The surface to be covered lies on a DUF4054 domain-containing protein from Nostocales. Its helices offer tryptophans and aliphatic side chains, and beside them runs a polar, acidic loop.

Target sequence: MITPSDFLANYDEFQTLEESKIQAAINEAAVFCPADVWQDKRALAVSLVTAHILAMRWLQIGAIAASAVQNAKGKDANNRMDSDSWFTGTVWGQQYLQMRRGLPVSGFVI

Starting minibinder, 90 residues: SKELKKLFKEKEKEFRKEYKEIRKENKGDPHQIIVEAQDLAFAFIGKAVKILKEKVKNLSEKERKKFLKKVEEELKKKFKKLIKELAKEQ

Predicted structure:
């Protein structure tokens, strides 16, 4: 699992946050990145979700605006918004979704 | 301080220029405009903090950390307000 130092090496936008807050976000991010699914890409995936979690806490504008727009469009579309709509609120969350889409289906064995 | 106000004013000008490009590239997608504006604000805040970090290297580590944290909090507040204002002008 990556450490706060590992995270900050590439995400120094968060350099002023307390280490404990970064560690908590890393622990939360790990829930979205099972090791058996992500394997050698896990460190990057955890980093992206960590950045996403921290960004959603910092500037809530994107989350609020995204939710309002998606709700309006969802009424006009035939589909409900998917459970991933929260991840669309930052560029890091969007990158995570794109990488997840490229993964093999976990537990799909024939 | 006066230095911070001047730095923010310069960064606000640059931000507004780049925001126009974000709007152009994402016309018809207000969600994506806000998402990319948010990302731009993070980049601008990070850059401003790095500039000020060099200017206060004479201070003790404790004083420098306290100063930079205060600067970052103020910049977050200002960019959050700026993004909200720009989003209304769509």
């Amino acid at each position: 699992m990556i450490t706060p130092s590992d995270f900050l090496a590439n995400y120094d936008e968060f350099q002023t946050l307390e280490e404990s807050k970064i560690q908590a976000a890393i622990n939360e991010a790990a829930v979205f990145c099972p090791a058996d699914v992500w394997q050698d890409k896990r460190a990057l995936a955890v980093s992206l979700v960590t950045a996403h979690i921290l960004a959603m806490r910092w500037l809530q504008i994107g989350a609020i605006a995204a939710s309002a727009v998606q709700n309006a469009k969802g009424k006009d579309a035939n589909n409900r918004m998917d459970s991933d709509s929260w991840f669309t609120g930052t560029v890091w969350g969007q990158q995570y979704l794109q990488m997840r889409r490229g993964l093999p289906v976990s537990g799909f064995v024939i | 301080s006066k230095e911070l106000k001047k730095l923010f004013k310069e960064k606000e000008k640059e931000f507004r220029k780049e925001y126009k490009e974000i709007r152009k590239e994402n016309k018809g997608d207000p969600h994506q405009i806000i998402v990319e504006a948010q990302d731009l604000a993070f980049a601008f805040i990070g850059k401003a903090v790095k500039i000020l970090k060099e200017k206060v290297k004479n201070l003790s580590e404790k004083e420098r950390k306290k100063f930079l944290k205060k600067v970052e909090e103020e910049l977050k507040k200002k960019f959050k307000k700026l993004i909200k204002e720009l989003a209304k002008e769509q």

At the start, binder helix 2 sets V35 against target G89, T90 and V91, and F42 against target A55, W58, L59 and W92. Helix 3 reaches target W58 and the loop around target T16. Target residues are labelled as such throughout, and all others are the binder's. Every structure and effect on binding here is a computed estimate, presumably reasonable but never measured.

Q: In predicted binding, is Q32E+E72T+K76R an improvement or a regression over the starting design?

A: Neither; it performs on par, and the starting design stays. E32 and T72 keep the hydrogen bonds to target Q94 and T16. Position 72 loses contact with target W58, while R76 adds a bond to that residue's backbone and touches target L59. Preserving the polar partners may be why little changes.

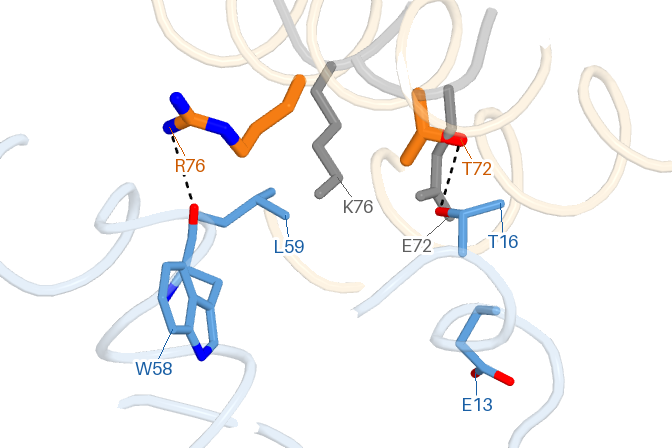
E72T and K76R, with old side chains in gray, new ones in orange, and target E13, T16, W58 and L59 in blue. Only one of the repeated predictions is pictured each time, with dashes for its possible hydrogen bonds; the text follows the consensus of the predictions, so the two can differ.

Q: How should E36Y+D39H rank against the starting design in predicted binding?

A: Above it, and both mutations are carried forward. E36 has no stable contact, whereas Y36 rests on target V91. H39 keeps the aspartate's contact with target V91 and adds target W92. Rings probably suit this hydrophobic patch better than carboxylates do, though the credit cannot be divided between them.

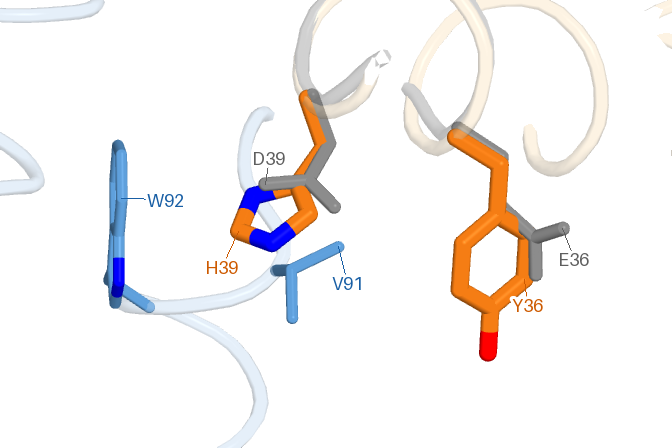
D39H and E36Y beside target V91 and W92.

Q: Is V35E+I45L predicted to be deleterious, relative to the best design so far?

A: Yes, severely. Beforehand, V35 lies against target G89, T90 and V91, and I45 against target W58. The variant cannot be placed reliably, so its contacts are unknown. Burying a charge at 35 seems a likelier cause than the conservative exchange at 45.

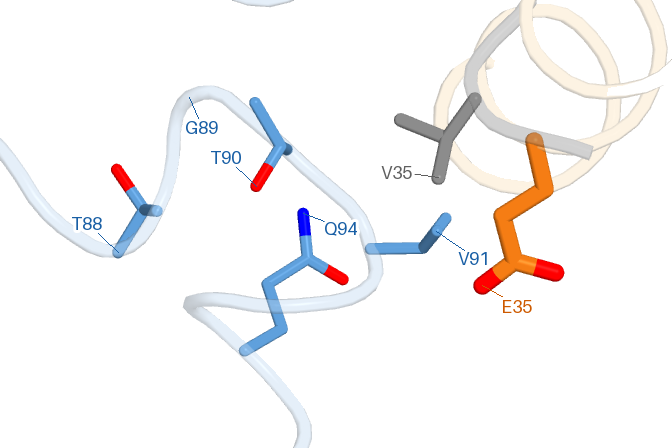
V35E with target T88, G89, T90, V91 and Q94.

Q: Is A41G+I45E a predicted improvement or a regression over the best design so far?

A: A regression. Position 41 makes no lasting contact either way, but E45 gives up the isoleucine's packing against target W58, and F42 and K76 lose that tryptophan too. Glutamate is plausibly a poor cover for the ring, and glycine may also loosen helix 2.

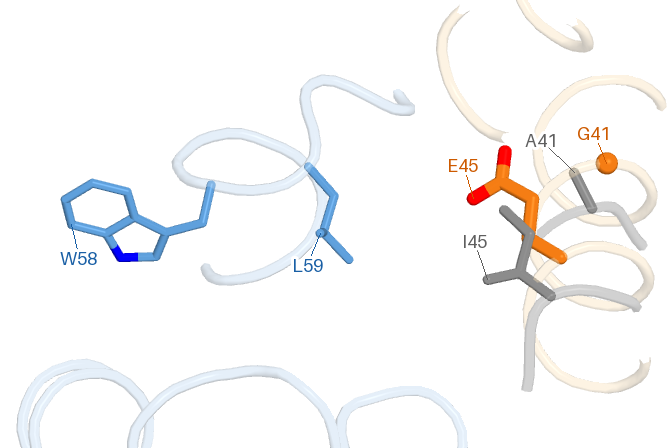
I45E and A41G near target W58 and L59.

Q: Where should H39L+A43Y+G46Q rank against the best design so far in modelled binding?

A: Far below it. The mutations remove the histidine lying on target V91 and W92 and enlarge two residues that only graze target E13 and Q15. No trustworthy complex emerges. There may be too little room for tyrosine and glutamine where helix 2 passes the target loop.

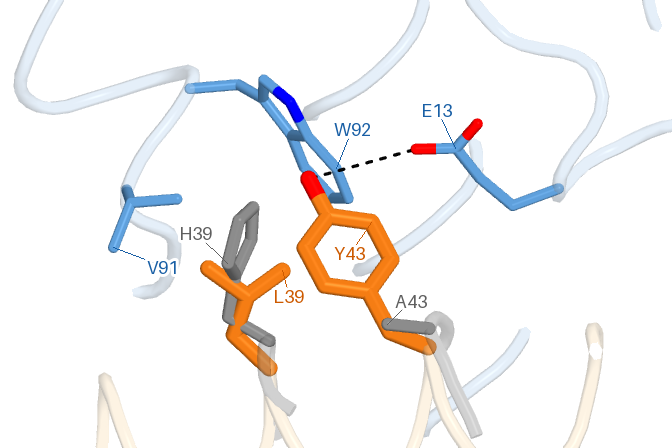
H39L and A43Y with target E13, V91 and W92.

Q: Is Q38E+H39N expected to harm binding, compared with the best design so far?

A: Yes, it is deleterious. Position 38 leaves target L59 for target I61, G62 and I64, and gains backbone hydrogen bonds. However, N39 lacks the histidine's contact with target W92, and F42 loses target W58. The new bonds apparently do not make up for reduced packing on the tryptophans.

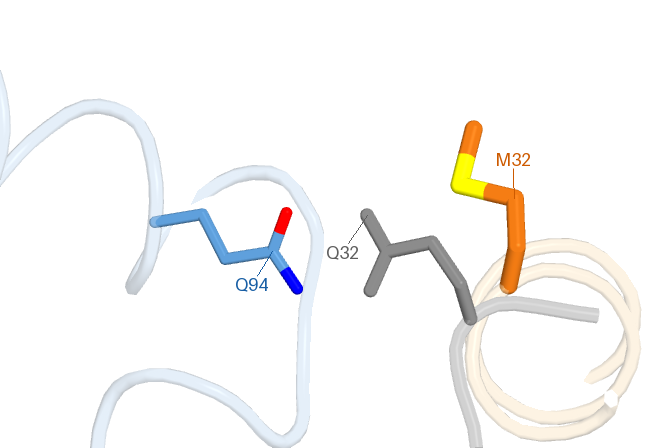
Q32M beside target Q94, with the variant laid onto the earlier design's pose.

Q: In computed binding, does Q32M+A41P+I45Y improve on the best design so far, or regress?

A: It regresses sharply, with no dependable bound arrangement. Methionine is ill suited to replace the hydrogen bond from Q32 to target Q94, and tyrosine may crowd target W58, where I45 sits. Proline, lacking a backbone amide hydrogen, could also kink helix 2, even from a position with no regular target contact.

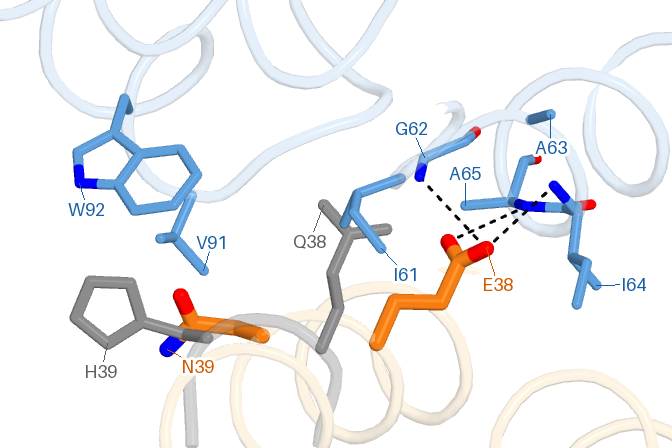
Q38E and H39N with target I61, G62, I64, A65, V91 and W92.

Q: How should H31T+I83V rank against the best design so far in predicted binding?

A: Below it. H31 hydrogen bonds to both the side chain and the backbone of target T88, whereas the shorter T31 only leans on target V69. Neither isoleucine nor valine at 83 holds a steady contact here, so the lost bonds are the likelier explanation.

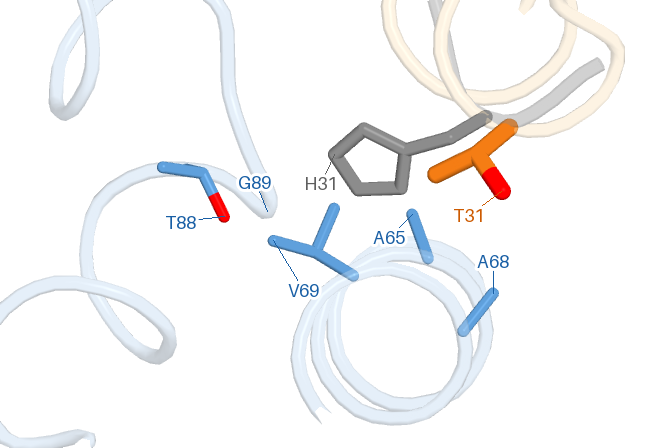
H31T among target A65, A68, V69, T88 and G89.

Q: Is Q38R+K80M predicted to be deleterious, relative to the best design so far?

A: No; it is advantageous, and both mutations are kept. R38 lies against target L59, as the glutamine does. On helix 3, K80 merely brushes target I61 and I64, while M80 settles onto target L59. K76 also gains a hydrogen bond to the backbone of target W58. Fuller nonpolar cover for the leucine may explain the gain.

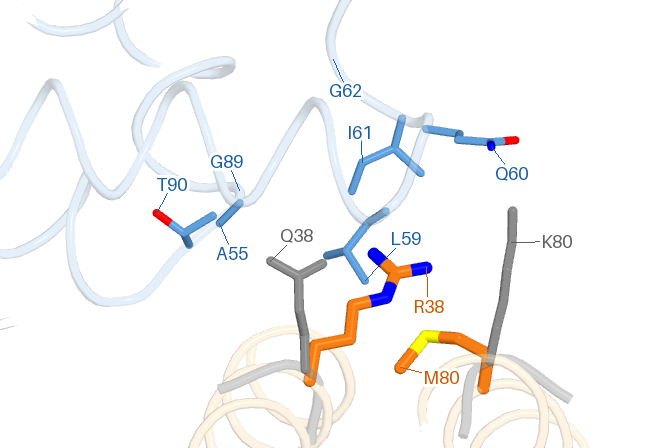
Q38R and K80M around target A55, L59, I61 and G62.

Q: Is Q32H+V35F a modelled improvement or a regression over the best design so far?

A: A large regression. Q32 normally bonds to target Q94 and V35 fits against target G89, T90 and V91, but the variant's position is too uncertain to read contacts from. Phenylalanine is hydrophobic like valine, so any fault at 35 presumably lies in its size.

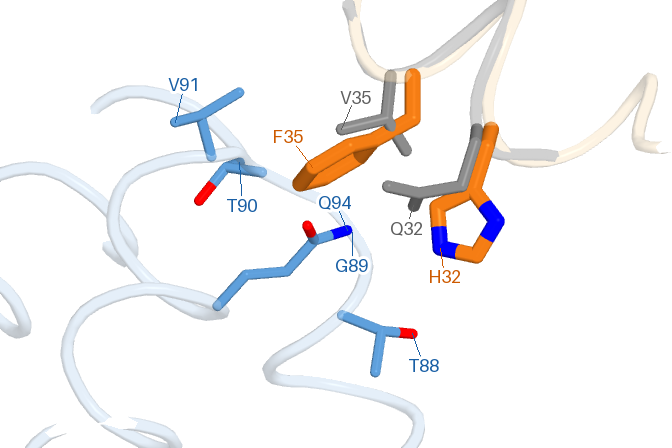
V35F and Q32H, laid onto the earlier design's pose, with target G89, T90, V91 and Q94.

Q: Where should K69A+E72R+E73A rank against the best design so far in expected binding?

A: Far below it. A69 loses the lysine's salt bridge to target E18 and its contact with target T16. R72 still touches that threonine but no longer hydrogen bonds to it, and position 73 has no stable contact either way. The binder shifts, and V35, R38 and F42 each lose some packing. These polar links may help hold helix 3 in register.

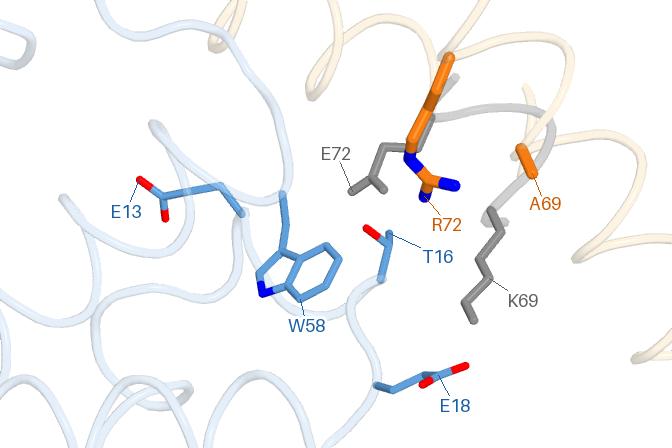
E72R and K69A with target E13, T16, E18 and W58.

Q: Is K50L+K76V computed to harm binding, compared with the best design so far?

A: Yes, greatly. L50 touches target Q15 but forfeits the salt bridge to target D12. V76 still meets target W58, without the hydrogen bond to its backbone, and I45 loses that residue. Nonpolar side chains appear unable to stand in for these lysines' charged tips.

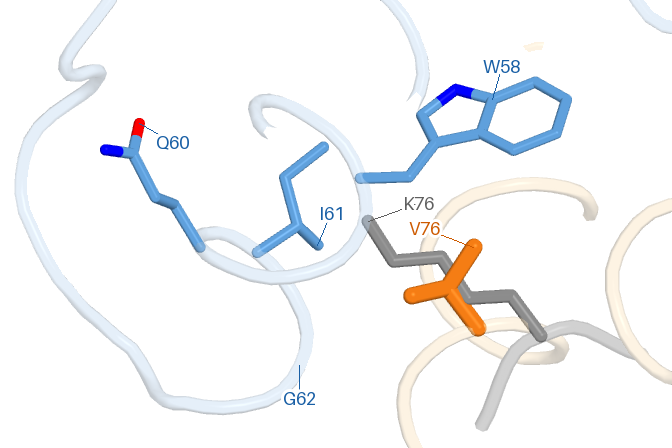
K76V beside target W58, Q60, I61 and G62.

Q: In predicted binding, is Q32T+M80A an improvement or a regression over the best design so far?

A: A large regression. T32 loses the hydrogen bond to target Q94, A80 loses the packing against target L59, and V35 slips off target V91. Both new side chains are probably too short to reach their partners, and either could account for much of the drop.

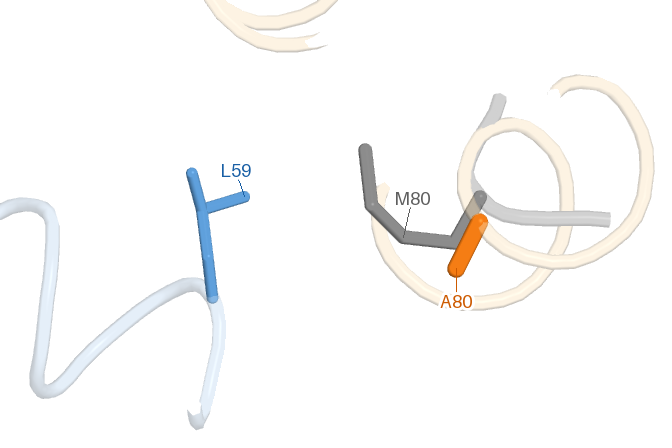
M80A beside target L59.

Q: How should H39W+F42L rank against the best design so far in modelled binding?

A: Below it. W39 contacts target V91 and W92, just as histidine does. L42 keeps target W58 and reaches target W92, but gives up the phenylalanine's hold on target A55 and L59. Leucine may fill this site less well, although tryptophan's bulk could also contribute.

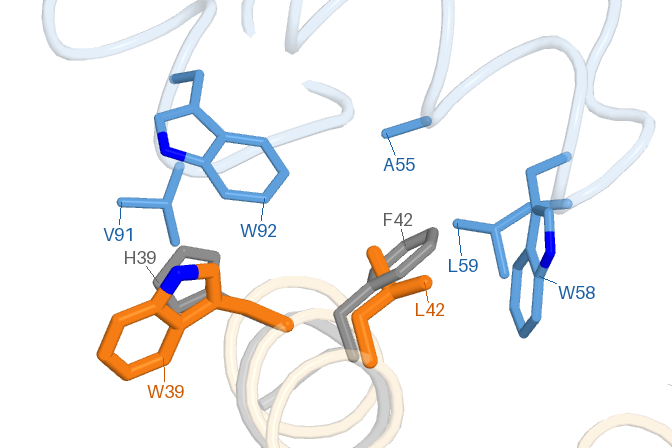
F42L and H39W with target A55, W58, L59, V91 and W92.

Q: Is Q32M+V35Y predicted to be deleterious, relative to the best design so far?

A: Yes, severely, and no credible binding mode is found. The mutations replace the partner of target Q94 and put a large ring where valine meets target G89, T90 and V91. Together with the glutamate and phenylalanine variants, this suggests a tight site at 35, though that position never changes alone.

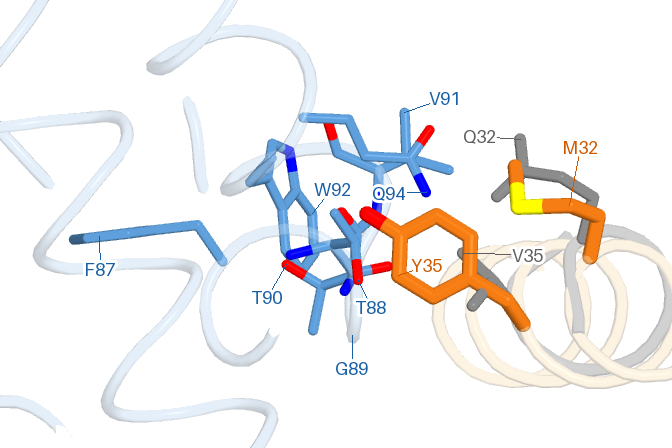
V35Y and Q32M, laid onto the earlier design's pose, with target G89, T90, V91 and Q94.

Q: Is K5E+A43K+G46A an expected improvement or a regression over the best design so far?

A: An improvement, and all three mutations are carried forward. G46 only skims target Q15, whereas A46 hydrogen bonds to it through the backbone and rests on target E13. K43 comes just within reach of that glutamate, F42 gains target W92, and position 5 on helix 1 stays out of contact. Alanine may fill a small gap and steady the helix, while lysine may complement the acidic loop.

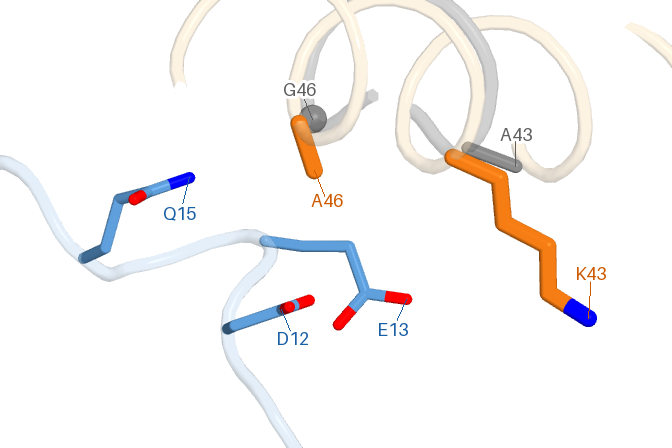
G46A and A43K beside target D12, E13 and Q15.

Q: Where should A46L+E72V+K76E rank against the best design so far in computed binding?

A: Far below it. L46 presses on target D12 and E13, but its bond to target Q15 disappears, as does the salt bridge from K50 to target D12. V72 cannot hydrogen bond to target T16, and E76 bonds to the side chain of target W58 instead of its backbone. Leucine may crowd the loop, compounding the polar losses on helix 3.

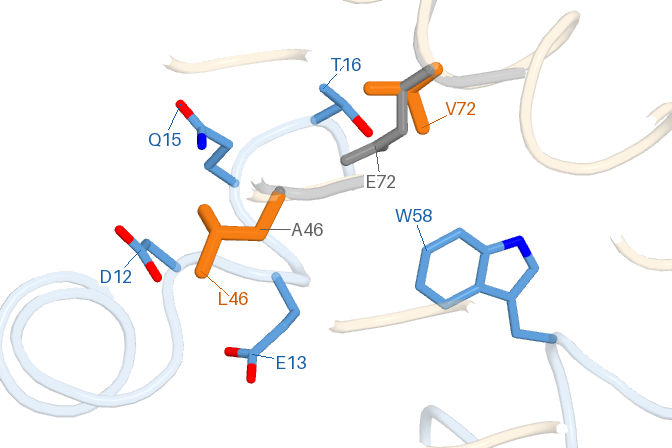
A46L and E72V, with the old binder laid onto the new pose, near target D12, E13, Q15, T16 and W58.

Q: Is H31Y+R38E predicted to harm binding, compared with the best design so far?

A: Yes, it is deleterious. Y31 keeps the bonds to target T88 and adds contacts nearby. Position 38, however, moves from target L59 to target I61, V35 loses target V91, and I45 and K76 lose interactions with target W58. As in the earlier design with E38, gains at the edge seem not to repay losses at the centre.

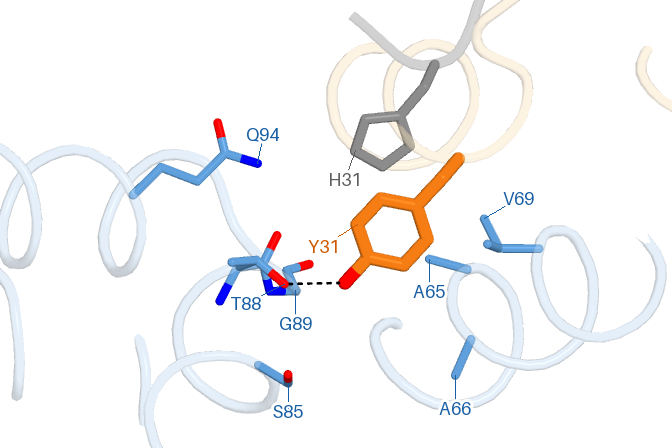
H31Y among target A65, V69, T88 and G89.

The best design overall carries K5E+E36Y+Q38R+D39H+A43K+G46A+K80M. It is predicted to bind far better than the start, and its interface is modelled with confidence.

Final sequence: SKELEKLFKEKEKEFRKEYKEIRKENKGDPHQIIVYARHLAFKFIAKAVKILKEKVKNLSEKERKKFLKKVEEELKKKFMKLIKELAKEQ

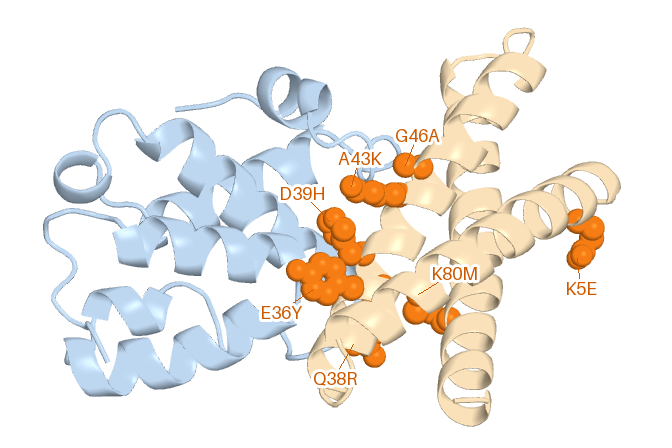
The final complex, with the target in pale blue, the binder in pale orange, and side chains that differ from the start as orange spheres.

The predictions favor a binder that covers the target's hydrophobic centre. That means an aromatic F42 in the middle, I45 and M80 around target W58 and L59, the long R38 against target L59, and rings at 36 and 39 over the patch formed by target V91 and W92. Where helix 2 seems to pass closest, they favor compact side chains: valine at 35 and alanine at 46.

Around this centre they favor polar partners: H31 for target T88, glutamine or possibly glutamate at 32 for target Q94, K50 for target D12, glutamate or threonine at 72 for target T16, and lysine or arginine at 76 for the backbone of target W58. Because the mutations come in groups, each preference is an inference. With that caution, the predictions argue against charge or bulk at 35, large residues at 46, glutamate at 38 or 45, helix breakers at 41, and replacing the polar partners with nonpolar side chains.